Biochemist: Which surface of the target, an Sm domain-containing protein from Candidatus Scalindua sp., does this nanobody cover?

The target sequence is: MIESKARDFMNEMIGKAVNVVLRNGVAYHGKLKAFDIHTNIVLEDCEEVNRGKRRKLNVVFIVGRNLEICLLDE

The starting nanobody, numbered sequentially along its chain, is: QVQLQESGGGLVQPGGSLRLSCAASGSISSKDGVGWYRQAPGKQREPVAISPNPSRTHYAEPVKGRFTISRDNAQNKVYLQMNSLKPEDTAVYYCWLFETRLMELSWGQGTQVTVSS

This is the structural model for those sequences.
């Protein structure tokens, strides 16, 4: 997980599109709605990508321990 | 899936410099994210440098001002220039590539950097 200055990154990304990859390889593209000090995050208007299979989700909660990366999607 | 291979690691004295390279077996798009993580013995893997796109870079606090990530998308390579190396920089360094089109994260095999007198 990208941890150093993670809260500064997350503040910069609030309300913006991000790409998130979990440790198990599942990825999400969505708008960053919220996060906490443990890097648990809420995404909205998401697309989940799991081994090439895509599905849409309205809201996803991601537990920080499962987070591998979170990147701004510009 | 893209394969990544790091090179350029080695033994260096404190204050020295190294340049790590990461060769990708496929194309690196301007929309792709790249970065470097490191793992010291007995520690969790930690971020070092992140470039989510060609116009942004972020660095872990211990390496700011000393390390520089760069990419050459035409050559499918990512670099980490490491200056003013310290013993605490000793670790295995891994590059990673996030292919935005595929939403897939790939890791390299790692290259050892040892900073010691």
């Amino acid at each position: 997980m990208i941890e150093s200055k993670a809260r500064d990154f997350m503040n910069e990304m609030i309300g913006k599109a991000v790409n998130v990859v979990l440790r198990n390889g599942v990825a999400y593209h969505g708008k960053l709605k919220a996060f906490d000090i443990h890097t648990n995050i809420v995404l909205e208007d998401c697309e989940e990508v799991n081994r090439g299979k895509r599905r849409k989700l309205n809201v996803v909660f991601i537990v920080g321990r499962n987070l591998e990366i979170c990147l701004l999607d510009e | 899936q893209v394969q990544l291979q790091e090179s350029g690691g080695g033994l260096v004295q404190p204050g020295g410099s190294l340049r790590l390279s990461c060769a990708a077996s496929g194309s690196i798009s301007s929309k792709d994210g790249v970065g470097w993580y490191r793992q010291a013995p007995g520690k969790q893997r930690e971020p070092v440098a992140i470039s989510p796109n060609p116009s942004r870079t972020h660095y872990a606090e211990p390496v700011k001002g000393r390390f520089t990530i760069s990419r050459d998308n035409a050559q499918n390579k990512v670099y980490l220039q490491m200056n003013s190396l310290k013993p605490e920089d000793t670790a295995v360094y891994y590059c990673w590539l996030f292919e935005t089109r595929l939403m897939e994260l790939s890791w390299g095999q790692g290259t050892q950097v040892t900073v010691s007198s």

Structural biologist: It covers a face of beta strands with hydrophobic V21, I69 and L71, bordered by acidic E68, D73 and E74 and a helix carrying F9. All the structures and outcomes here are computed predictions, with no experimental check.

Biochemist: What does R to A at position 56 of the binder do?

Structural biologist: It is expected to hurt, so we keep the starting sequence. This CDR2 arginine forms salt bridges with target E12 and E74 and rests against L72, though it also lies near the positive K16. Alanine holds no lasting contact, and the losses probably outweigh any relief from repulsion.

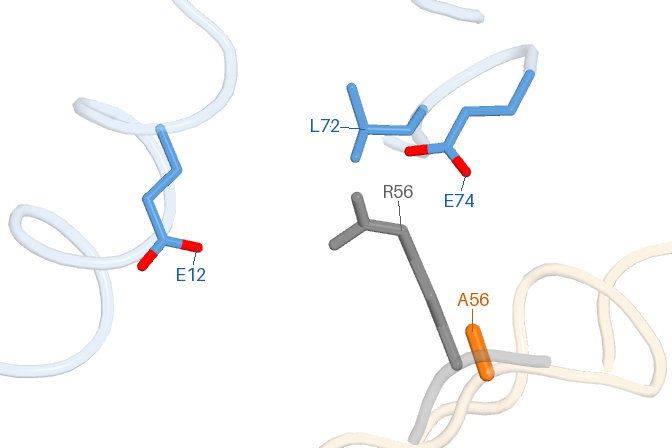
R to A at position 56, with the old side chain gray, the new one orange, and target E12, L72 and E74 blue. Here and below, any dashes link polar atoms that lie close in one sampled model; a bond that most other predictions lack is treated as absent in the text.

Biochemist: And R to K at position 101, in CDR3?

Structural biologist: Predicted affinity is about level, and arginine stays. Either residue makes a backbone hydrogen bond to target R54, an interaction that plausibly survives an exchange of similar side chains.

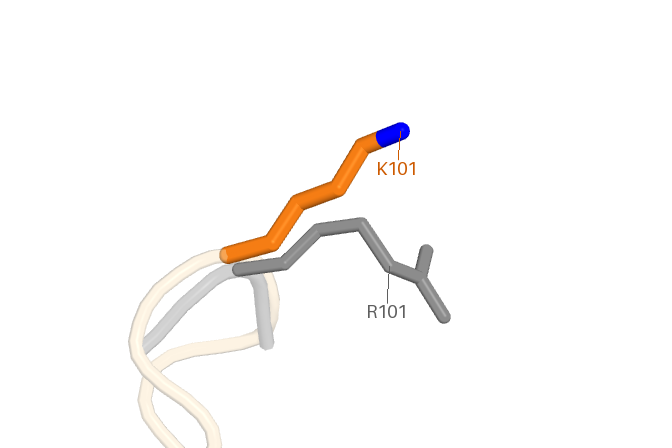
R to K at position 101, with no target residue near enough to draw.

Biochemist: How does P to K at position 52 fare?

Structural biologist: It scores above the start and becomes the working design. In CDR2, proline leans on target L71, whereas lysine hydrogen bonds to the backbone of L72. Proline has no donor to offer, which may explain the gain. Framework Y37 also engages target E68 more closely, while binder L105 loses touch with it.

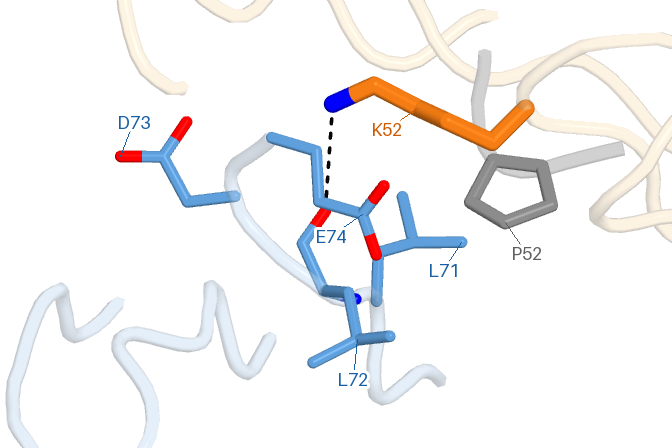
P to K at position 52, beside target L71, L72, D73 and E74.

Biochemist: What about G to L at position 33, in CDR1?

Structural biologist: Computed binding goes down sharply, and glycine stays. It only grazes target L71, and the leucine variant has no reliable placement. There may be too little room for a bulky side chain, but the contacts don't establish that.

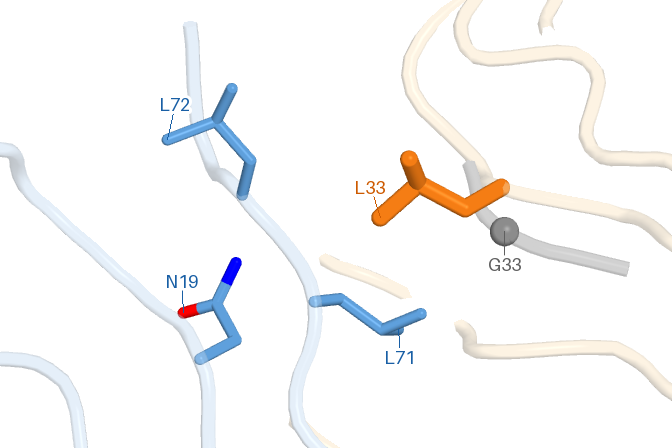
G to L at position 33, near target N19, L71 and L72.

Biochemist: The next round combines R to G at position 56, W to F at position 96, R to Y at position 101 and M to I at position 103. What happens?

Structural biologist: The set is predicted to destabilize the complex greatly and is dropped. It removes the R56 salt bridges and alters CDR3 where W96 meets target I69 and M103 lies across target A27, Y28, H29 and V49. No dependable arrangement emerges, and this round cannot single out a cause.

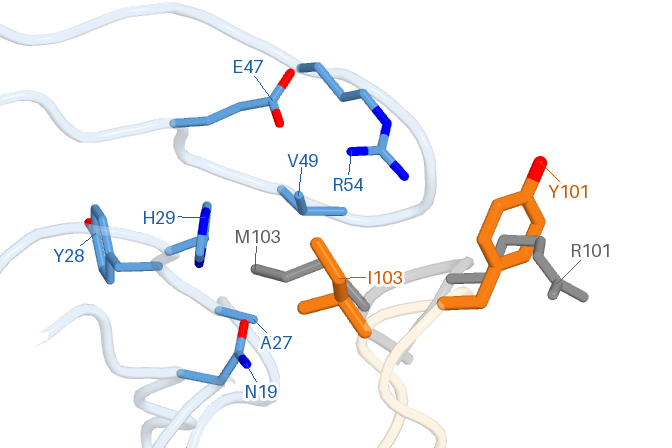
M to I at position 103 and R to Y at position 101, with target A27, H29, V49 and R54.

Biochemist: What does R to Q at position 56 give?

Structural biologist: Little change in predicted affinity, so arginine remains. Glutamine gives up the salt bridges but still touches target L72 and hydrogen bonds to E74. Set beside alanine, this suggests that reaching the target matters more here than carrying a charge.

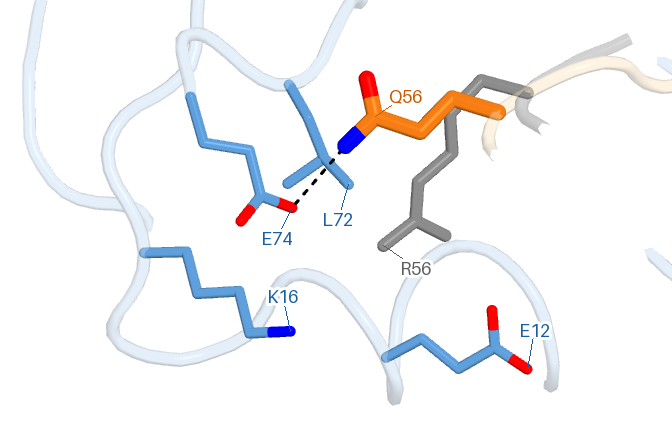
R to Q at position 56, among target E12, K16, L72 and E74.

Biochemist: And T to K at position 100, in CDR3?

Structural biologist: Predicted affinity rises, and K100 joins K52 in the working design. Threonine scarcely reaches target N19 and D73. The longer, positive lysine hydrogen bonds to N19 and forms a salt bridge with D73, so both length and charge appear to suit this spot.

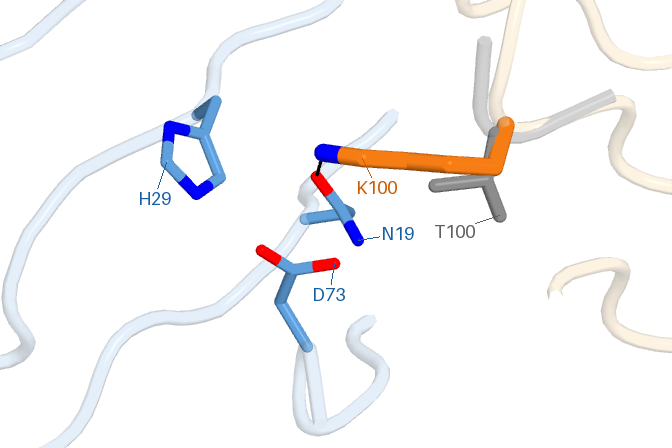
T to K at position 100, with target N19, H29 and D73.

Biochemist: Now take K to P at position 52, L to R at position 102, M to L at position 103 and L to F at position 105.

Structural biologist: Together they score far below the working design and are discarded. Binder K52 and L102 make only glancing contact at this stage, while M103 covers the patch around target A27, and L105 sits against target V21, E68 and I69. Disturbed packing is plausible, but the variant's position is too uncertain to tell.

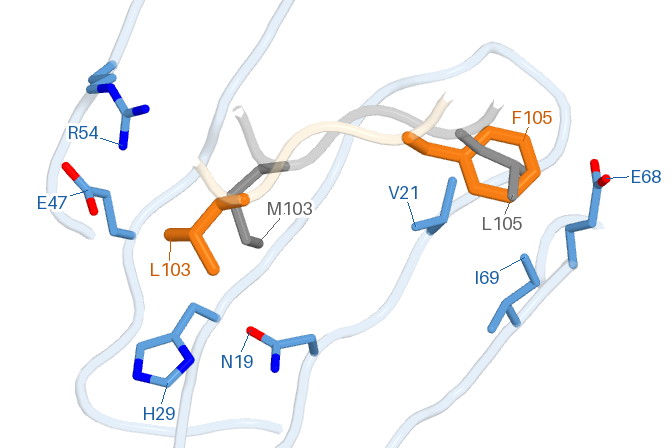
M to L at position 103 and L to F at position 105, with target V21, H29, E68 and I69.

Biochemist: What about F to I at position 98 alone?

Structural biologist: That is expected to hurt badly, so phenylalanine stays. Its ring, in CDR3, spreads over target N19, V21, I69 and L71. With isoleucine the nanobody finds no convincing fit, suggesting that a smaller, branched hydrophobe cannot replace a broad, flat one.

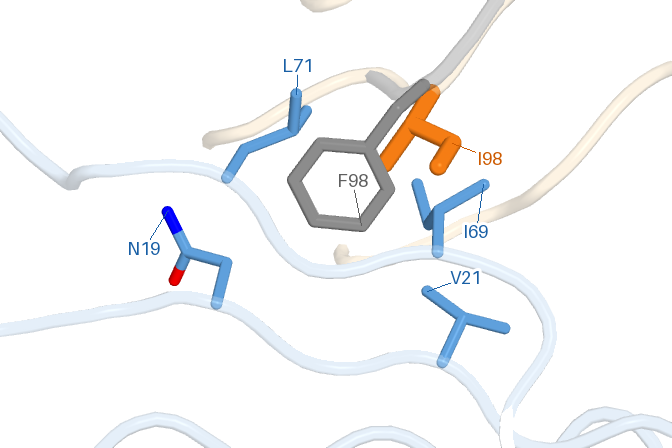
F to I at position 98, overlaid on the earlier pose, with target N19, V21, I69 and L71.

Biochemist: Suppose F to I at position 98 comes with N to I at position 53, K to T at position 100 and M to Q at position 103?

Structural biologist: Computed binding again goes far down, and none is kept. Binder N53 only skims target E74, but the other swaps remove the ring, the lysine paired with target D73, and the methionine. No trustworthy complex results, and losing F98 could be enough to account for that.

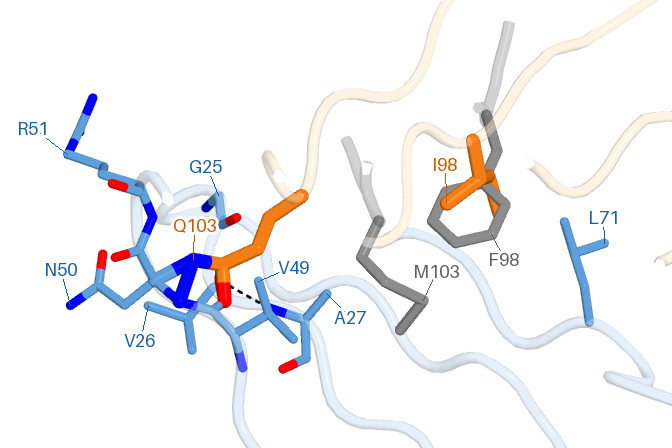
M to Q at position 103 and F to I at position 98, with target A27, V49 and L71.

Biochemist: How about K to S at position 100?

Structural biologist: Predicted affinity falls, so lysine is retained. Serine loses the salt bridge to target D73 and hardly reaches N19. Framework R45 gains a salt bridge with target E68, apparently without compensating. Like threonine, serine seems too short and lacks the useful charge.

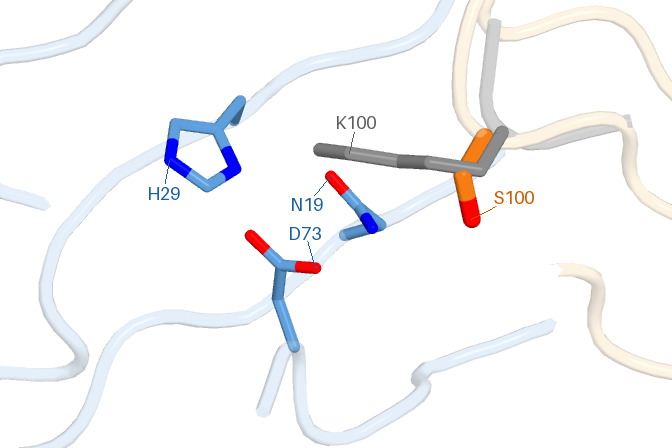
K to S at position 100, with target N19, H29 and D73.

Biochemist: And M to I at position 103 by itself?

Structural biologist: It scores far below the working design, which keeps methionine. That flexible chain spans target N19, A27, Y28, H29 and V49, while isoleucine reaches only H29 and V49. The hydrogen bonds from binder K100 and R101 disappear too, so branching near the backbone may unsettle the surrounding CDR3 loop.

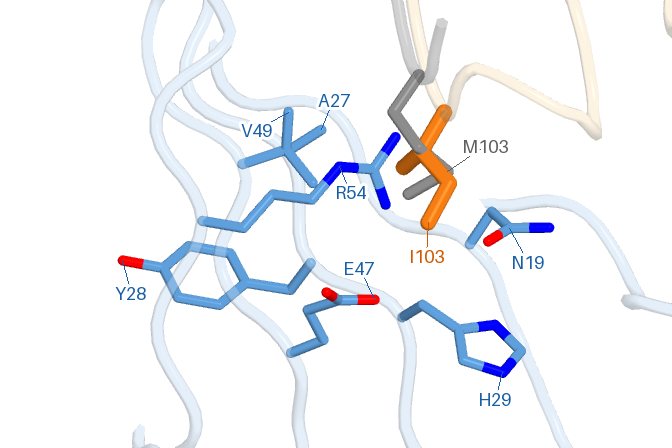
M to I at position 103, with target N19, A27, Y28, H29 and V49.

Biochemist: What comes of F to N at position 98?

Structural biologist: Predicted affinity falls steeply, and the swap is left behind. Small, polar asparagine presumably cannot cover target V21, I69 and L71 as the ring does, though the variant cannot be placed well enough to read its contacts.

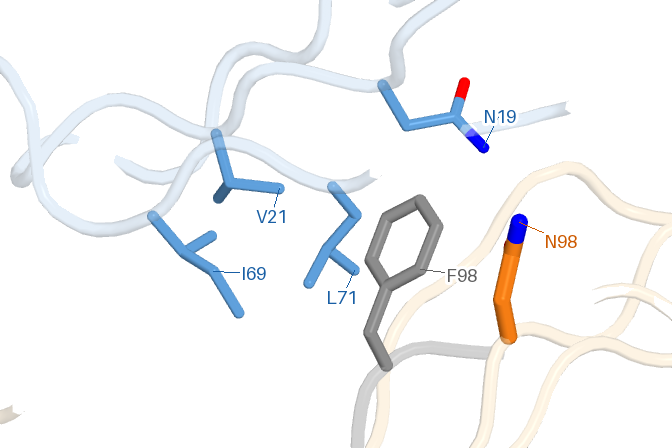
F to N at position 98, with target N19, V21, I69 and L71.

Biochemist: And I to S at position 50, in CDR2?

Structural biologist: Computed binding holds roughly steady, and isoleucine stays. Serine loses the contact with target L71, but the nanobody shifts, pairing its K52 with target D73 and hydrogen bonding its W107 to target E68. Those gains may offset what is lost here and elsewhere.

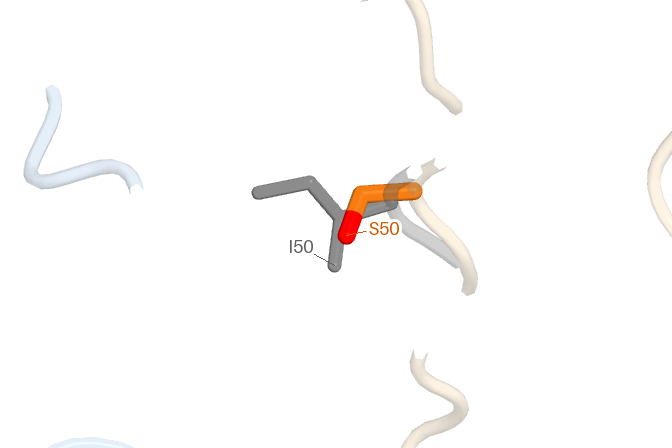
I to S at position 50, with the old binder overlaid on the new pose and no target residue near enough to draw.

Biochemist: What about N to H at position 53, R to L at position 56, L to T at position 102 and L to R at position 105?

Structural biologist: This set is predicted to stabilize the complex, and all four enter the working design. In CDR3, R105 keeps leucine's contact with target V21 and E68, loses I69, and adds a salt bridge to E68 and hydrogen bonds to the backbone of L22 and R23. Binder H53 and T102 remain peripheral, and L56 gives up the salt bridge to target E74.

The nanobody also moves, bringing its K52 to target D73 and E74 and its E61 to target K5, while F98 leaves target I69 and L71. R105 is an appealing explanation, but no variant isolates it.

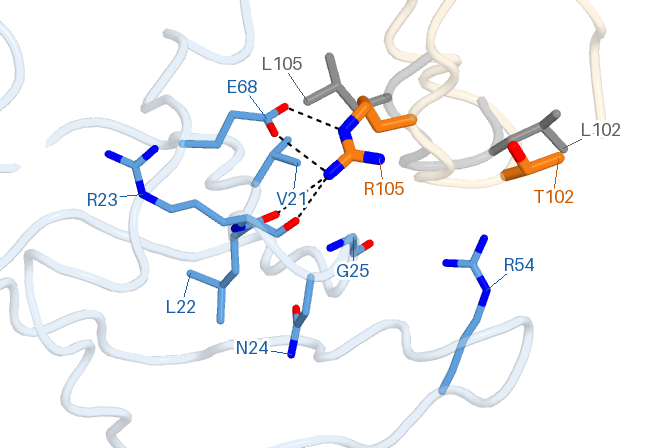
L to R at position 105 and L to T at position 102, with target V21, L22, R23, R54 and E68.

Biochemist: Next come I to T at position 50, W to F at position 96, M to L at position 103 and R to G at position 105. The result?

Structural biologist: They are expected to hurt severely and are not adopted. Binder I50 and W96 both lie against target I69, and W96 and R105 make polar contacts with target E68 that phenylalanine and glycine side chains cannot supply. With M103 also changed and no credible placement, the causes stay entangled.

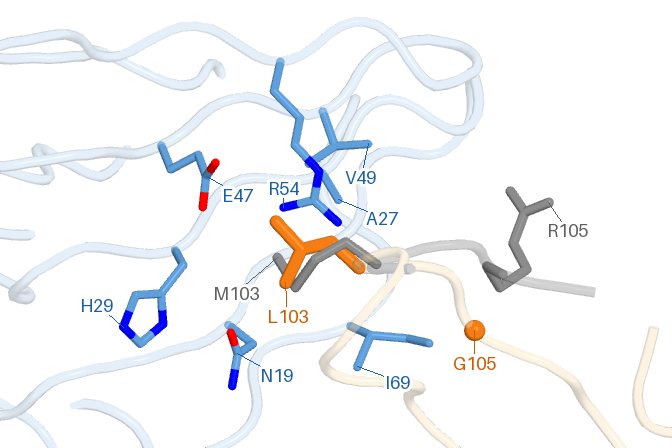
M to L at position 103 and R to G at position 105, with target N19, A27, H29, V49 and I69.

Biochemist: How does H to F at position 58 compare?

Structural biologist: It scores about the same, so histidine remains in CDR2. Histidine touches target F9, whereas phenylalanine makes no stable contact. Target K5 loses both its attraction to binder E61 and its repulsion from binder K64, which may partly cancel.

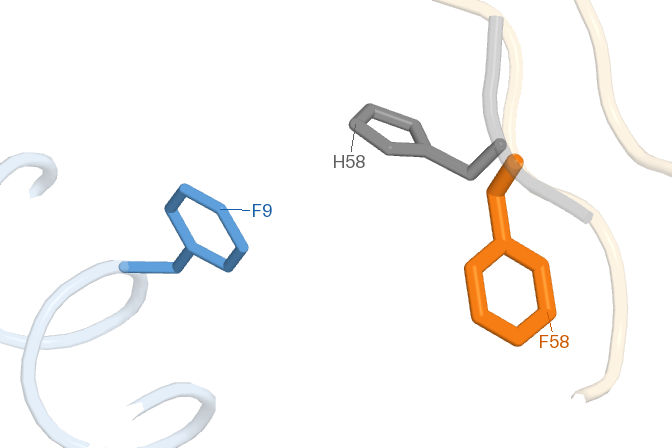
H to F at position 58, beside target F9.

Biochemist: And I to L at position 50, K to R at position 52, F to S at position 98 and R to H at position 105?

Structural biologist: Computed binding goes down heavily, leaving the working design unchanged. Serine removes the ring now resting on target N19, V21 and A27, and histidine is shorter than arginine and mostly neutral, probably a poorer partner for target E68. The binding geometry is unresolved, so these remain inferences.

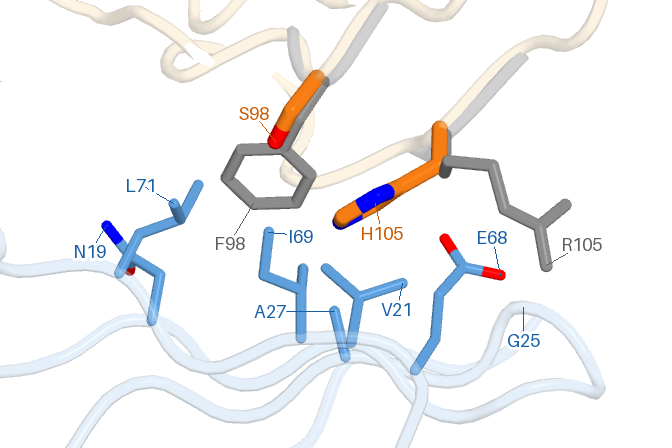
R to H at position 105 and F to S at position 98, overlaid on the earlier pose, with target N19, V21, A27 and E68.

Biochemist: What of L to V at position 56, F to I at position 98, K to R at position 100 and T to Q at position 102?

Structural biologist: The combination scores far below the working design and is set aside. Binder L56 and T102 have little contact to lose, and arginine preserves the charge facing target D73. No reliable structure shows the new contacts, but losing F98 is the likeliest cause, given that swap's effect alone.

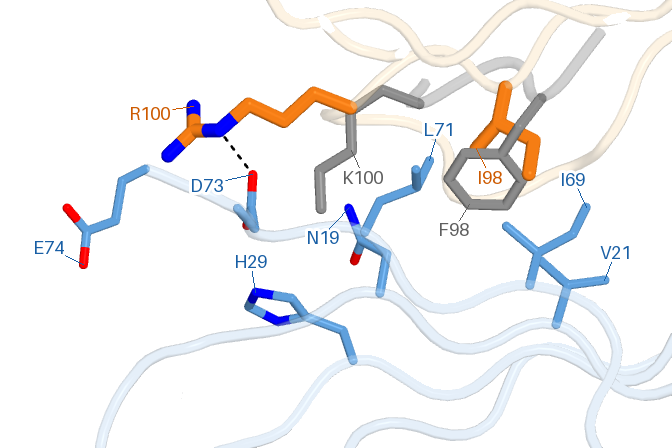
F to I at position 98 and K to R at position 100, with target N19, V21, L71 and D73.

Biochemist: Which design comes out best overall?

Structural biologist: The one carrying K52, H53, L56, K100, T102 and R105. It scores far above the start, with moderate confidence in its predicted interface.

Its sequence is: QVQLQESGGGLVQPGGSLRLSCAASGSISSKDGVGWYRQAPGKQREPVAISKHPSLTHYAEPVKGRFTISRDNAQNKVYLQMNSLKPEDTAVYYCWLFEKRTMERSWGQGTQVTVSS

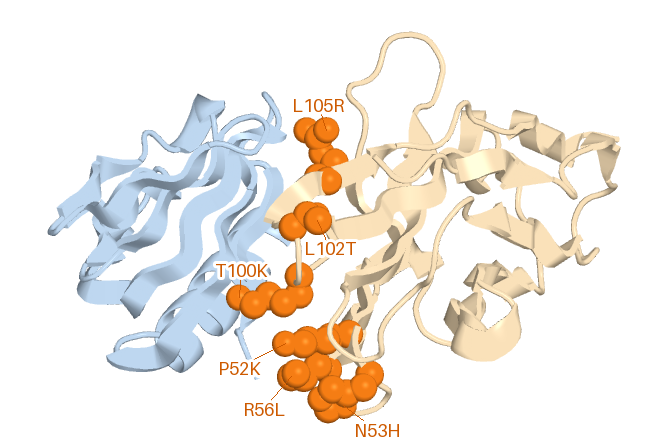
The final complex, with the target pale blue, the binder pale orange and side chains that differ from the start as orange spheres.

Biochemist: So what does this target want from a binder?

Structural biologist: The predictions favor a CDR3 that covers the target's strands, with an aromatic ring at 98 over target N19 and V21, and a long, unbranched methionine at 103 across target A27, Y28, H29 and V49. Around that core they favor long, positive side chains: K100 toward target N19 and D73, and K52 toward the target's acidic tail and its backbone. R105 joins W96 at target E68, though its support comes only from combined swaps.

Binder positions 50, 56, 58 and 101 each tolerate some change. The predictions argue against replacing the ring at 98, putting isoleucine at 103 or leucine at 33, shortening the lysine at 100, and trimming 56 to alanine.